Editing a minibinder against the PTPMT2 phosphatase domain

The target is the tyrosine-protein phosphatase domain of the phosphatidylglycerophosphate phosphatase PTPMT2 from Arabidopsis thaliana.

Target sequence: WWDQIDEYLLMGAVPFRKDVPRLKKLGVGGVITLNEPYETLVPSSLYSAYEMEHLVIPTRDYLFAPSIVDITLAVNFIHKNALLGKTTYVHCKAGRGRSTTVVLCYLIEHKSMTVAAAFEHVRSIRPRVLLHPSQRKVVEEFSRLQSP

Starting minibinder, 94 residues: QNSGYWSREEAFFYIKDELAENVGSDEKMTEDEANAIMELAKEKSGMSREEFRDLVEAFLILFDEFFEEHLDDPEYAADHEVLASYIENYLKKL

The two are predicted to dock like this:
């Protein structure tokens, strides 16, 4: 239900509460939740009890993408934790669209990938990832902002 | 009047949190316990039978979606089958 995308980056589906200790054993020190509240299962207090930072960016499913501002916050969160040797888990409900948007932008900025290379990297690991056109547009916009 | 009744959202979240908390638990929920959870939410919300049926049906759809990526794990697959059957049986009685 989760896949390792980079040395300090996991992505996947919504965890159940009993998955939190499992994520801790994998070296997860930060969690990004892109779900709206009705589709989340783990409260921030449980993550805090396991000494995990929790960044919540509620994003509507299907036709929607996180904003550039929110993606920037998420990418900085992943990078900050990676510099400390902490793994970040990035998730939405199914781990295919909303979370992929964030993960691609991280790879573009911090692994110097093109949009196409980043998507192919993620798809080779997690074959069912899929970007809605609005999500693709945001990733392409983010990529342009990284190039002078 | 604000009667102290739960909103539809509060009733939905109660059912979600109580049933989903049991997933992966060593102590498995019984059907009587699942029925008690759903009956409490119905009572606290003051919903009609029809309104509450719609809520529980919407919840069952979302509940199935929570497991979609976890079904490779035999423990989650078993918990899904059991808890989903409790919800379905409650709907038949409602």
């Amino acid at each position: 239900w989760w896949d390792q995308i980079d040395e300090y980056l996991l992505m996947g589906a919504v965890p159940f509460r009993k998955d939190v200790p499992r994520l801790k054993k994998l070296g997860v020190g930060g969690v990004i939740t892109l779900n709206e509240p009705y589709e989340t299962l783990v409260p921030s207090s449980l993550y805090s009890a396991y000494e995990m930072e929790h960044l919540v960016i509620p994003t509507r499913d299907y036709l929607f993408a996180p904003s550039i501002v929110d993606i920037t916050l998420a990418v900085n969160f992943i990078h900050k934790n990676a510099l400390l040797g902490k793994t970040t888990y990035v998730h939405c409900k199914a781990g295919r669209g909303r979370s992929t948007t964030v993960v691609l932008c991280y790879l573009i900025e911090h692994k110097s990938m093109t949009v196409a290379a980043a998507f192919e990297h993620v798809r080779s690991i997690r074959p069912r990832v899929l970007l809605h056109p609005s999500q693709r547009k945001v990733v392409e916009e983010f990529s342009r902002l990284q190039s002078p | 009047q604000n009667s102290g009744y739960w909103s539809r959202e509060e009733a939905f979240f109660y059912i979600k949190d109580e049933l989903a908390e049991n997933v992966g638990s060593d102590e498995k929920m019984t059907e009587d316990e699942a029925n008690a959870i759903m009956e409490l939410a119905k009572e606290k919300s003051g919903m009609s039978r029809e309104e509450f049926r719609d809520l529980v049906e919407a919840f069952l759809i979302l509940f199935d979606e929570f497991f979609e990526e976890h079904l490779d794990d035999p423990e989650y697959a078993a918990d899904h089958e059991v808890l989903a059957s409790y919800i379905e049986n409650y709907l038949k009685k409602l």

The site is mostly loops. Target Trp1, Val14, Phe16, Pro37, Tyr38 and Leu41 offer nonpolar surface, while target Arg17, Lys18, Asp19, Arg22, Glu39, Lys93, Arg96, Arg126 and Arg128 supply charge, mainly positive. The structures and binding effects described here, however plausible, are predictions and not measurements. Each mutant is made from the best design so far, the parent. Residues belong to the binder unless marked as the target's.

Mutant 1 carries Leu62Trp, Glu69Tyr and Tyr76His. Leu62 rests on target Tyr38 and Glu39, Glu69 forms salt bridges with target Arg96, Arg126 and Arg128, and Tyr76 touches target Phe16, Asp19 and Arg22. With these edits, the binder is predicted to grip the target far worse. His76 keeps the tyrosine's partners, Trp62 shifts to target Leu41, and Tyr69 lies against target Lys93 and Ala94. Losing the salt bridges is a likely cost, though no edit is isolated.

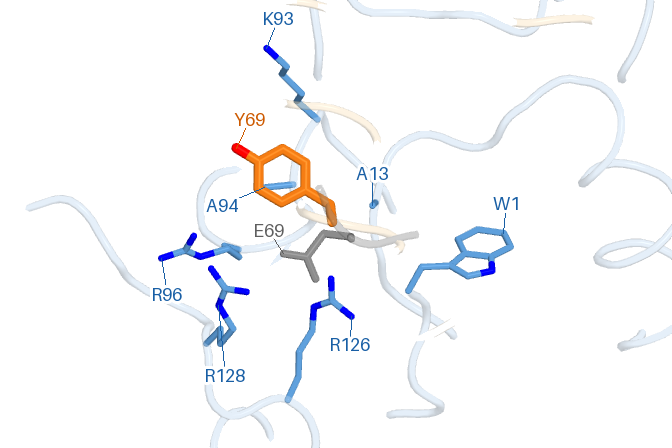
Glu69Tyr, with the old side chain gray, the new one orange, and target residues including Arg96, Arg126 and Arg128 blue. These views use one predicted model apiece and draw its polar contacts as dashes; the text goes by what most predictions agree on, which may be fewer bonds.

Mutant 2 carries Glu21Arg, Asp73Glu and Asn89Asp. Glu21 pairs with target Arg17, loop residue Asp73 only grazes target Arg22, and Asn89 has no lasting contact. The variant's modelled grip tightens, and it becomes the parent. Glu73 now forms a salt bridge with target Arg22, and His70 trades a hydrogen bond to the target Val14 backbone for one to target Asp19. Arg21 still touches target Arg17, but the salt bridges there disappear. Glutamate's extra methylene may supply useful reach, although the gain belongs to the whole set.

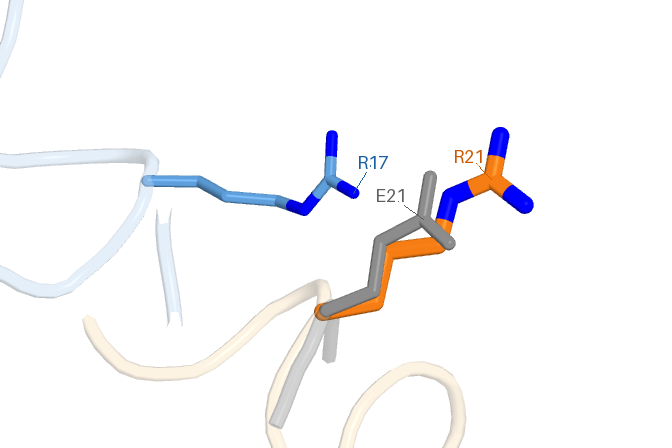
Glu21Arg beside target Arg17.

Mutant 3 carries Val23Leu, Lys28Glu and Tyr76Asp. Val23 and Tyr76 both lean on target Phe16, Tyr76 also hydrogen-bonds to target Asp19 and Arg22, and Lys28 has no regular partner. Adding these edits is expected to make binding much weaker. No reliable bound arrangement emerges. Plausibly, aspartate removes aromatic packing while bringing negative charge toward target Asp19.

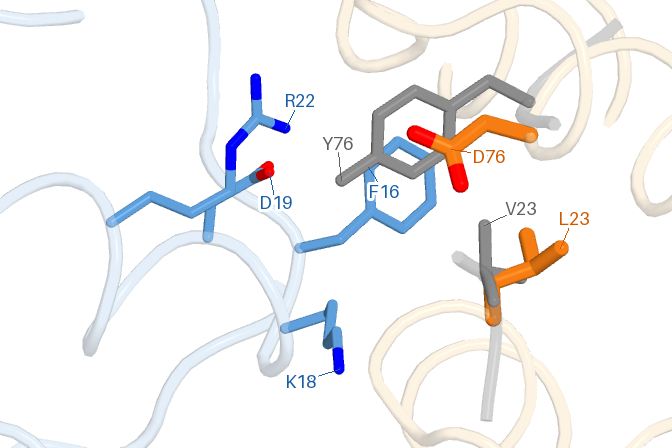
Tyr76Asp and Val23Leu, overlaid on the parent's pose, with target Phe16, Asp19 and Arg22.

Mutant 4 carries Val23Ile, His70Ile and Glu73Asp. Val23 touches target Phe16, His70 meets target Trp1, Phe16 and Asp19, and Glu73 pairs with target Arg22. The variant is predicted to bind far less avidly than the parent. Its placement is uncertain, but isoleucine's side chain cannot hydrogen-bond and aspartate has less reach, so the loop may lose its polar links.

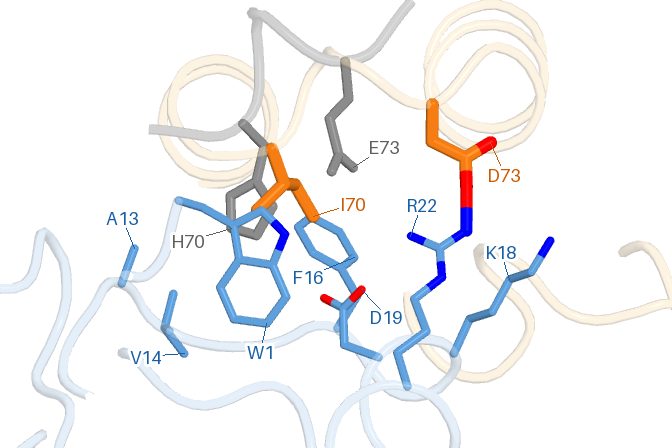
His70Ile and Glu73Asp with target Trp1, Phe16, Asp19 and Arg22.

Mutant 5 carries Lys16Phe, Ala20Trp and Leu62Met. In helix 1, Lys16 lies along target Tyr38 and Leu41 and hydrogen-bonds to the target Thr40 backbone, while Ala20 brushes target Phe16 and Leu41. Leu62 touches target Tyr38. The computed interaction suffers badly, and the binder finds no convincing position. Bulky rings may crowd this face, and phenylalanine lacks lysine's hydrogen-bond donor.

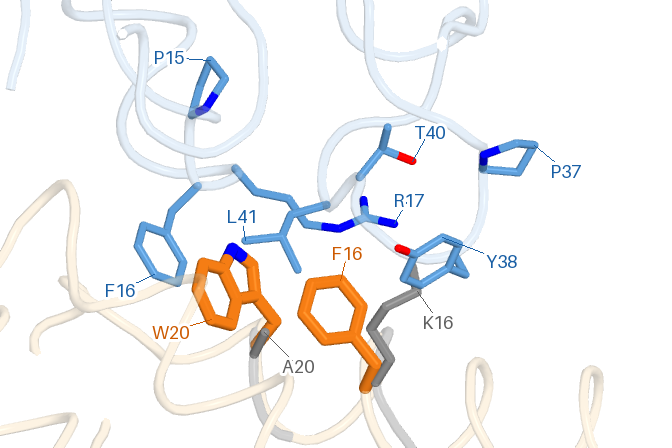
Lys16Phe and Ala20Trp, overlaid on the parent's pose, with target Phe16, Tyr38, Thr40 and Leu41.

Mutant 6 carries Lys16Val, Ser25Gln and His70Met. Lys16 hydrogen-bonds to target Thr40 and His70 to target Asp19, while Ser25 skims target Lys18. With these edits, the binder is modelled as gripping far worse. The new contacts cannot be trusted. Side chains that both pack and hydrogen-bond give way to nonpolar ones, which may explain the loss.

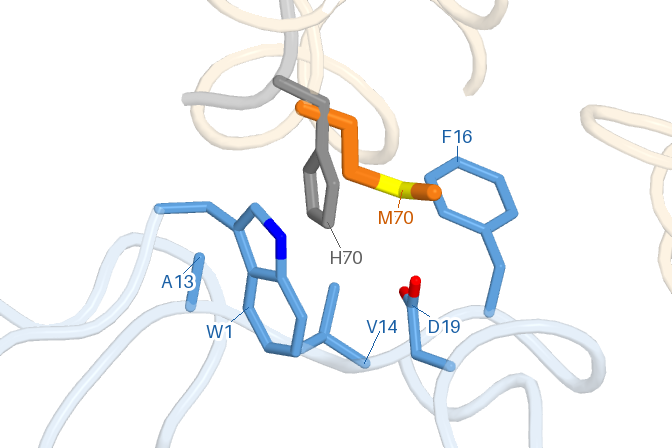
His70Met, overlaid on the parent's pose, with target Trp1, Phe16 and Asp19.

Mutant 7 carries Tyr5Lys, Arg21Glu and His70Arg. Tyr5 has no stable contact, Arg21 touches target Arg17, and His70 sits against target Trp1 and Phe16 while bonding to target Asp19. The predicted grip tightens, making this the new parent. Arg70 keeps the aromatic neighbors and forms a salt bridge with target Asp19, while the restored Glu21 hardly reaches target Arg17. The new charge pair probably outweighs repulsion from nearby target Arg22, though His70Arg is not tested alone.

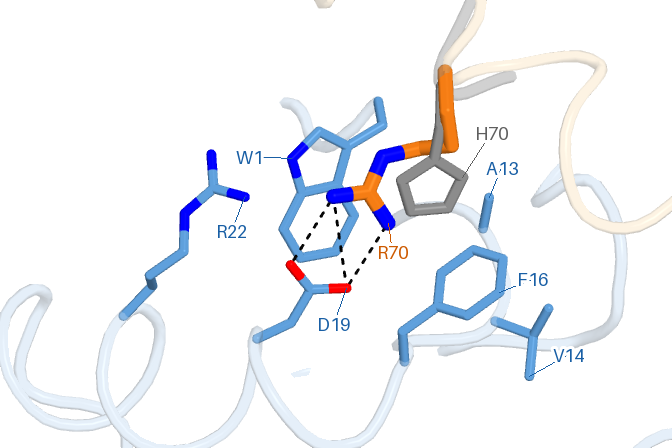
His70Arg with target Trp1, Phe16, Asp19 and Arg22.

Mutant 8 carries Phe66Leu, Glu73Gln and His80Tyr. Phe66, in helix 3, nestles among target Val14, Phe16, Glu39 and Leu41. Glu73 pairs with target Arg22, and His80 has no consistent partner. Adding these edits should, by prediction, make binding weaker. Leu66 reaches only target Leu41 and Lys93, and neutral Gln73 loses the salt bridge. A new pairing of Glu68 with target Arg128 apparently cannot compensate.

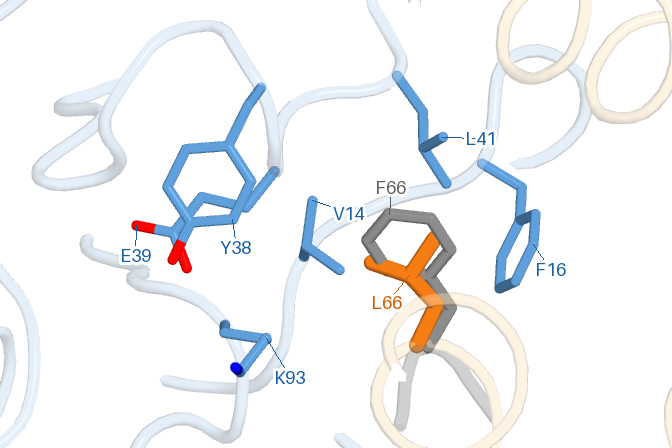
Phe66Leu with target Val14, Phe16, Glu39, Leu41 and Lys93.

Mutant 9 carries Asp17Gly, Phe67Leu and Tyr76Leu. Asp17 holds no steady contact, Phe67 and Tyr76 press on target Phe16, and Tyr76 also bonds to target Asp19. The variant is expected to bind much less avidly than the parent. Leu67 scarcely meets target Phe16, Phe66 loses it, and Leu76 touches it but makes no hydrogen bond. The aromatic cluster seems to loosen, and glycine may also destabilize helix 1.

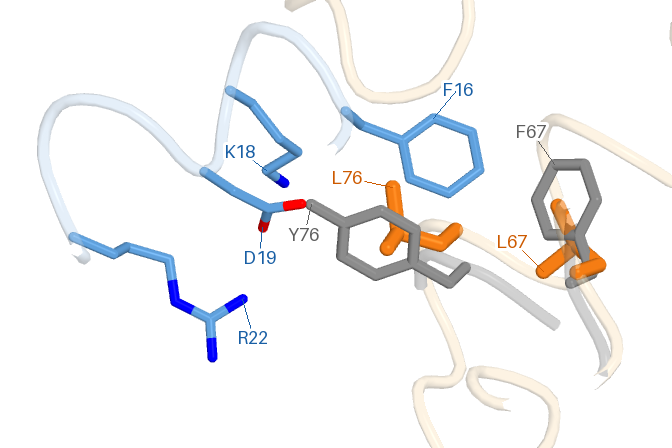
Tyr76Leu and Phe67Leu with target Phe16, Lys18, Asp19 and Arg22.

Mutant 10 carries Phe66Leu, Glu68Asn and Glu73Ile. Phe66 covers the patch around target Phe16 and Leu41, while Glu68 and Glu73 pair with target Arg96 and Arg22, respectively. The modelled interaction suffers severely, leaving no dependable pose. Mutant 8 shares Phe66Leu and loses less, suggesting an added cost from Asn68, Ile73 or both.

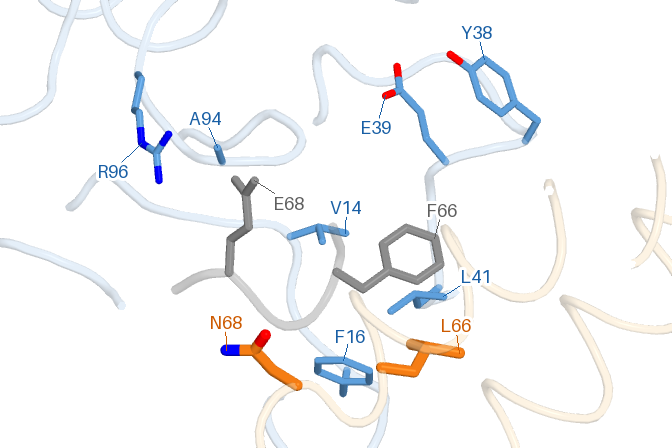
Phe66Leu and Glu68Asn, overlaid on the parent's pose, with target Phe16, Leu41 and Arg96.

Mutant 11 carries Phe66Asp, Glu68Leu and Arg70Ile. Phe66 occupies the same patch, Glu68 pairs with target Arg96, and Arg70 with target Asp19. With these edits, the binder is computed to grip far worse and cannot be placed with confidence. Aspartate probably fits poorly among nonpolar groups and beside target Glu39, and neither of the other replacements can form a salt bridge.

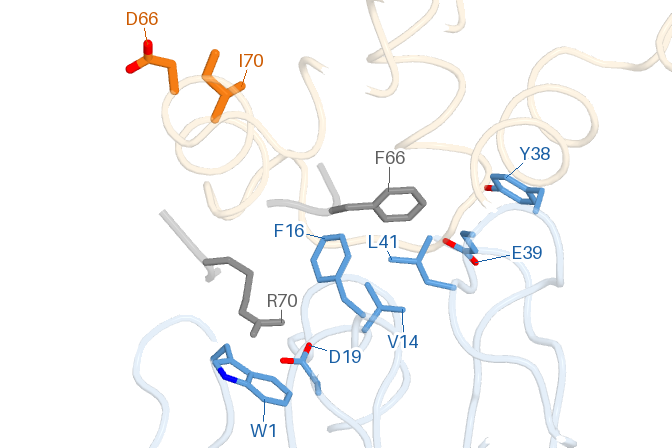
Phe66Asp and Arg70Ile, overlaid on the parent's pose, with target Phe16, Asp19, Glu39 and Leu41.

Mutant 12 carries Glu18Lys, Asp26Glu and Glu57Lys, in helix 1, a loop and helix 3. None of the old residues touches the target consistently. The variant's computed grip tightens, and it becomes the parent. The new residues make no lasting contacts either, and Glu69 loses its touch on target Ala94. The contacts do not explain this gain.

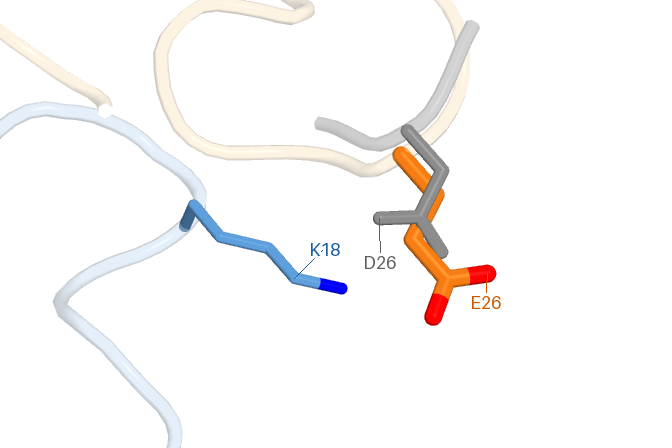
Asp26Glu with target Lys18.

Mutant 13 carries Phe13Ile, Glu69Met and Arg70Leu. Phe13 rests on target Pro37 and Tyr38, Glu69 engages target Arg96, Arg126 and Arg128, and Arg70 pairs with target Asp19. Adding these edits is predicted to make binding far weaker. The bound geometry is unresolved, but stripping the charges from this loop is a likely cause.

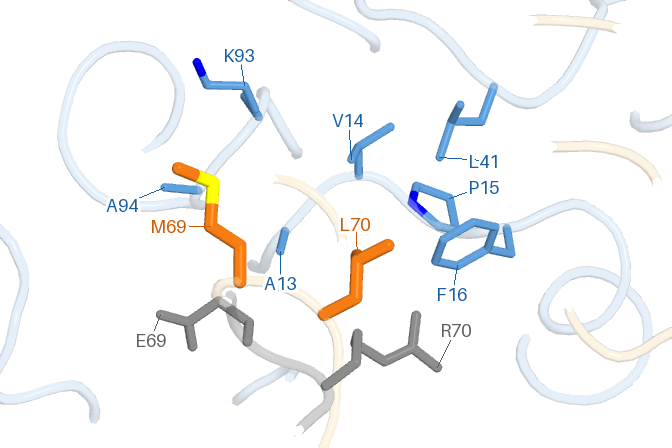
Glu69Met and Arg70Leu with target Ala13, Val14, Phe16 and Ala94.

Mutant 14 carries Phe13Leu, Val82Ile and Ala84Ser. Phe13 touches target Pro37 and Tyr38, while the other two, in helix 4, have no regular target partner. The variant is expected to bind about as well as the parent, which is retained. Leu13 keeps target Tyr38 but loses target Pro37, and Leu62 loses target Glu39. A ring at position 13 therefore seems dispensable.

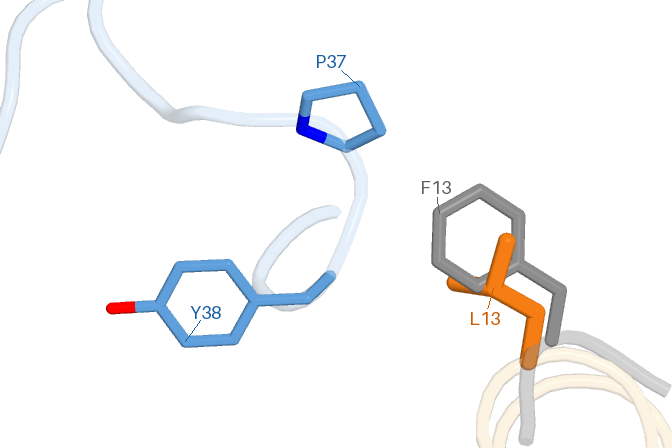
Phe13Leu with target Pro37 and Tyr38.

Mutant 15 carries Gly24Glu, Phe66Val and Glu68Leu. Gly24 grazes target Lys18, Phe66 spans target Val14, Phe16, Glu39 and Leu41, and Glu68 only brushes target Arg96 in this parent. The predicted interaction suffers greatly. Glu24 gains a salt bridge with target Arg17, but Val66 no longer reaches target Glu39 or Leu41. Like leucine, valine appears unable to cover the whole patch.

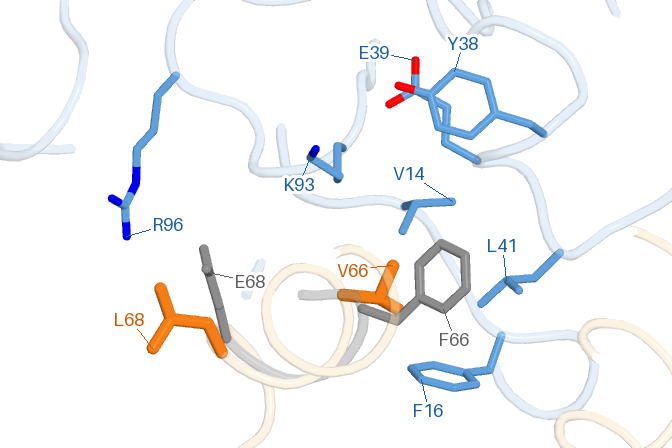
Phe66Val and Glu68Leu with target Val14, Phe16, Glu39, Leu41 and Arg96.

Mutant 16 carries Leu62Arg, Phe67Leu and Glu73Asp. Leu62 lies against target Tyr38 and Glu39, Phe67 against target Phe16, and Glu73 pairs with target Arg22. With these edits, the binder is predicted to grip much worse. Arg62 hydrogen-bonds to target Tyr38 but approaches the positive target Lys93. Leu67 keeps its contact, whereas Asp73 loses the salt bridge. Repulsion and shortened reach may both contribute.

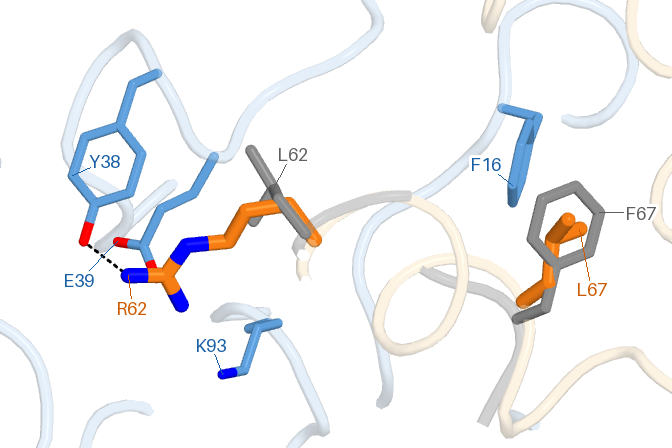
Leu62Arg and Phe67Leu with target Phe16, Tyr38, Glu39 and Lys93.

Mutant 17 carries Lys16His, Phe66Asn and Glu68Gln. Lys16 meets target Tyr38, Thr40 and Leu41, Phe66 covers the patch around target Phe16, and Glu68 skims target Arg96. The modelled grip loosens sharply, with no credible docked position. Small, polar asparagine is probably a poor substitute for the ring, and histidine may fall short of the target Thr40 backbone.

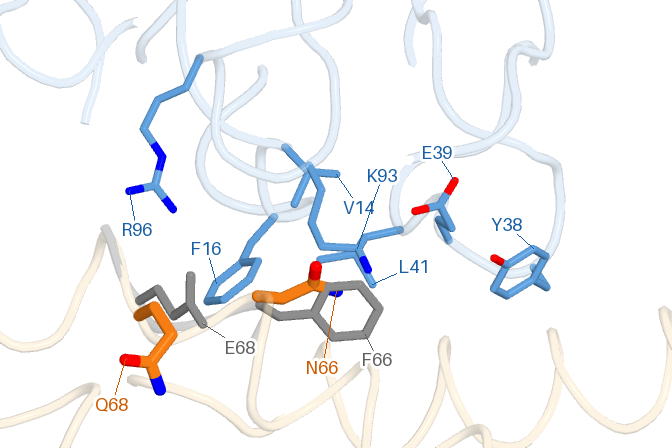
Phe66Asn and Glu68Gln with target Val14, Phe16, Leu41 and Arg96.

The best design is mutant 12, predicted to bind far better than the start through a confidently modelled interface. It carries Tyr5Lys, Glu18Lys, Asp26Glu, Glu57Lys, His70Arg, Asp73Glu and Asn89Asp, with position 21 back to glutamate.

Final sequence: QNSGKWSREEAFFYIKDKLAENVGSEEKMTEDEANAIMELAKEKSGMSREEFRDLVKAFLILFDEFFEERLDEPEYAADHEVLASYIEDYLKKL

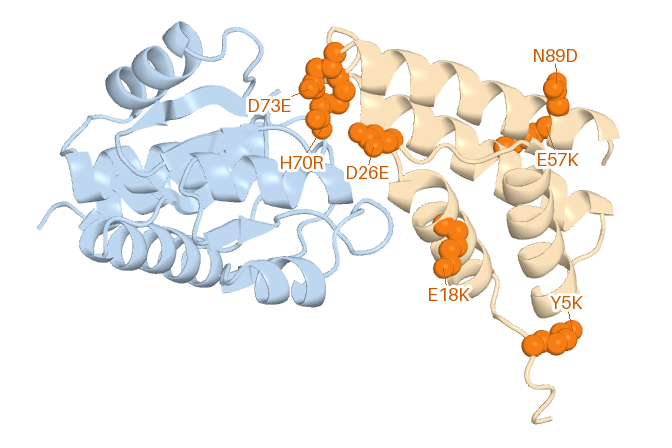
The final complex, with the target pale blue, the binder pale orange and side chains that differ from the start as orange spheres.

Because the edits come in groups, preferences at single positions are inferences. The predictions favor an aromatic cluster of Phe66, Phe67 and Tyr76 around target Phe16, joined by Val23. Beside target Tyr38 they favor leucine at 62, a nonpolar residue such as phenylalanine or leucine at 13, and lysine at 16, which both packs and bonds to the target backbone.

Around that core, the predictions favor matched charges with enough reach: Glu69 for target Arg96, Arg126 and Arg128, Arg70 for target Asp19, and Glu73 for target Arg22. Glu65 pairs with target Lys93 but is never varied. They disfavor shrinking the central aromatics, making positions 69 or 70 nonpolar, shortening or neutralizing Glu73, putting bulky rings at 16 and 20, and placing positive charge at 62 beside target Lys93.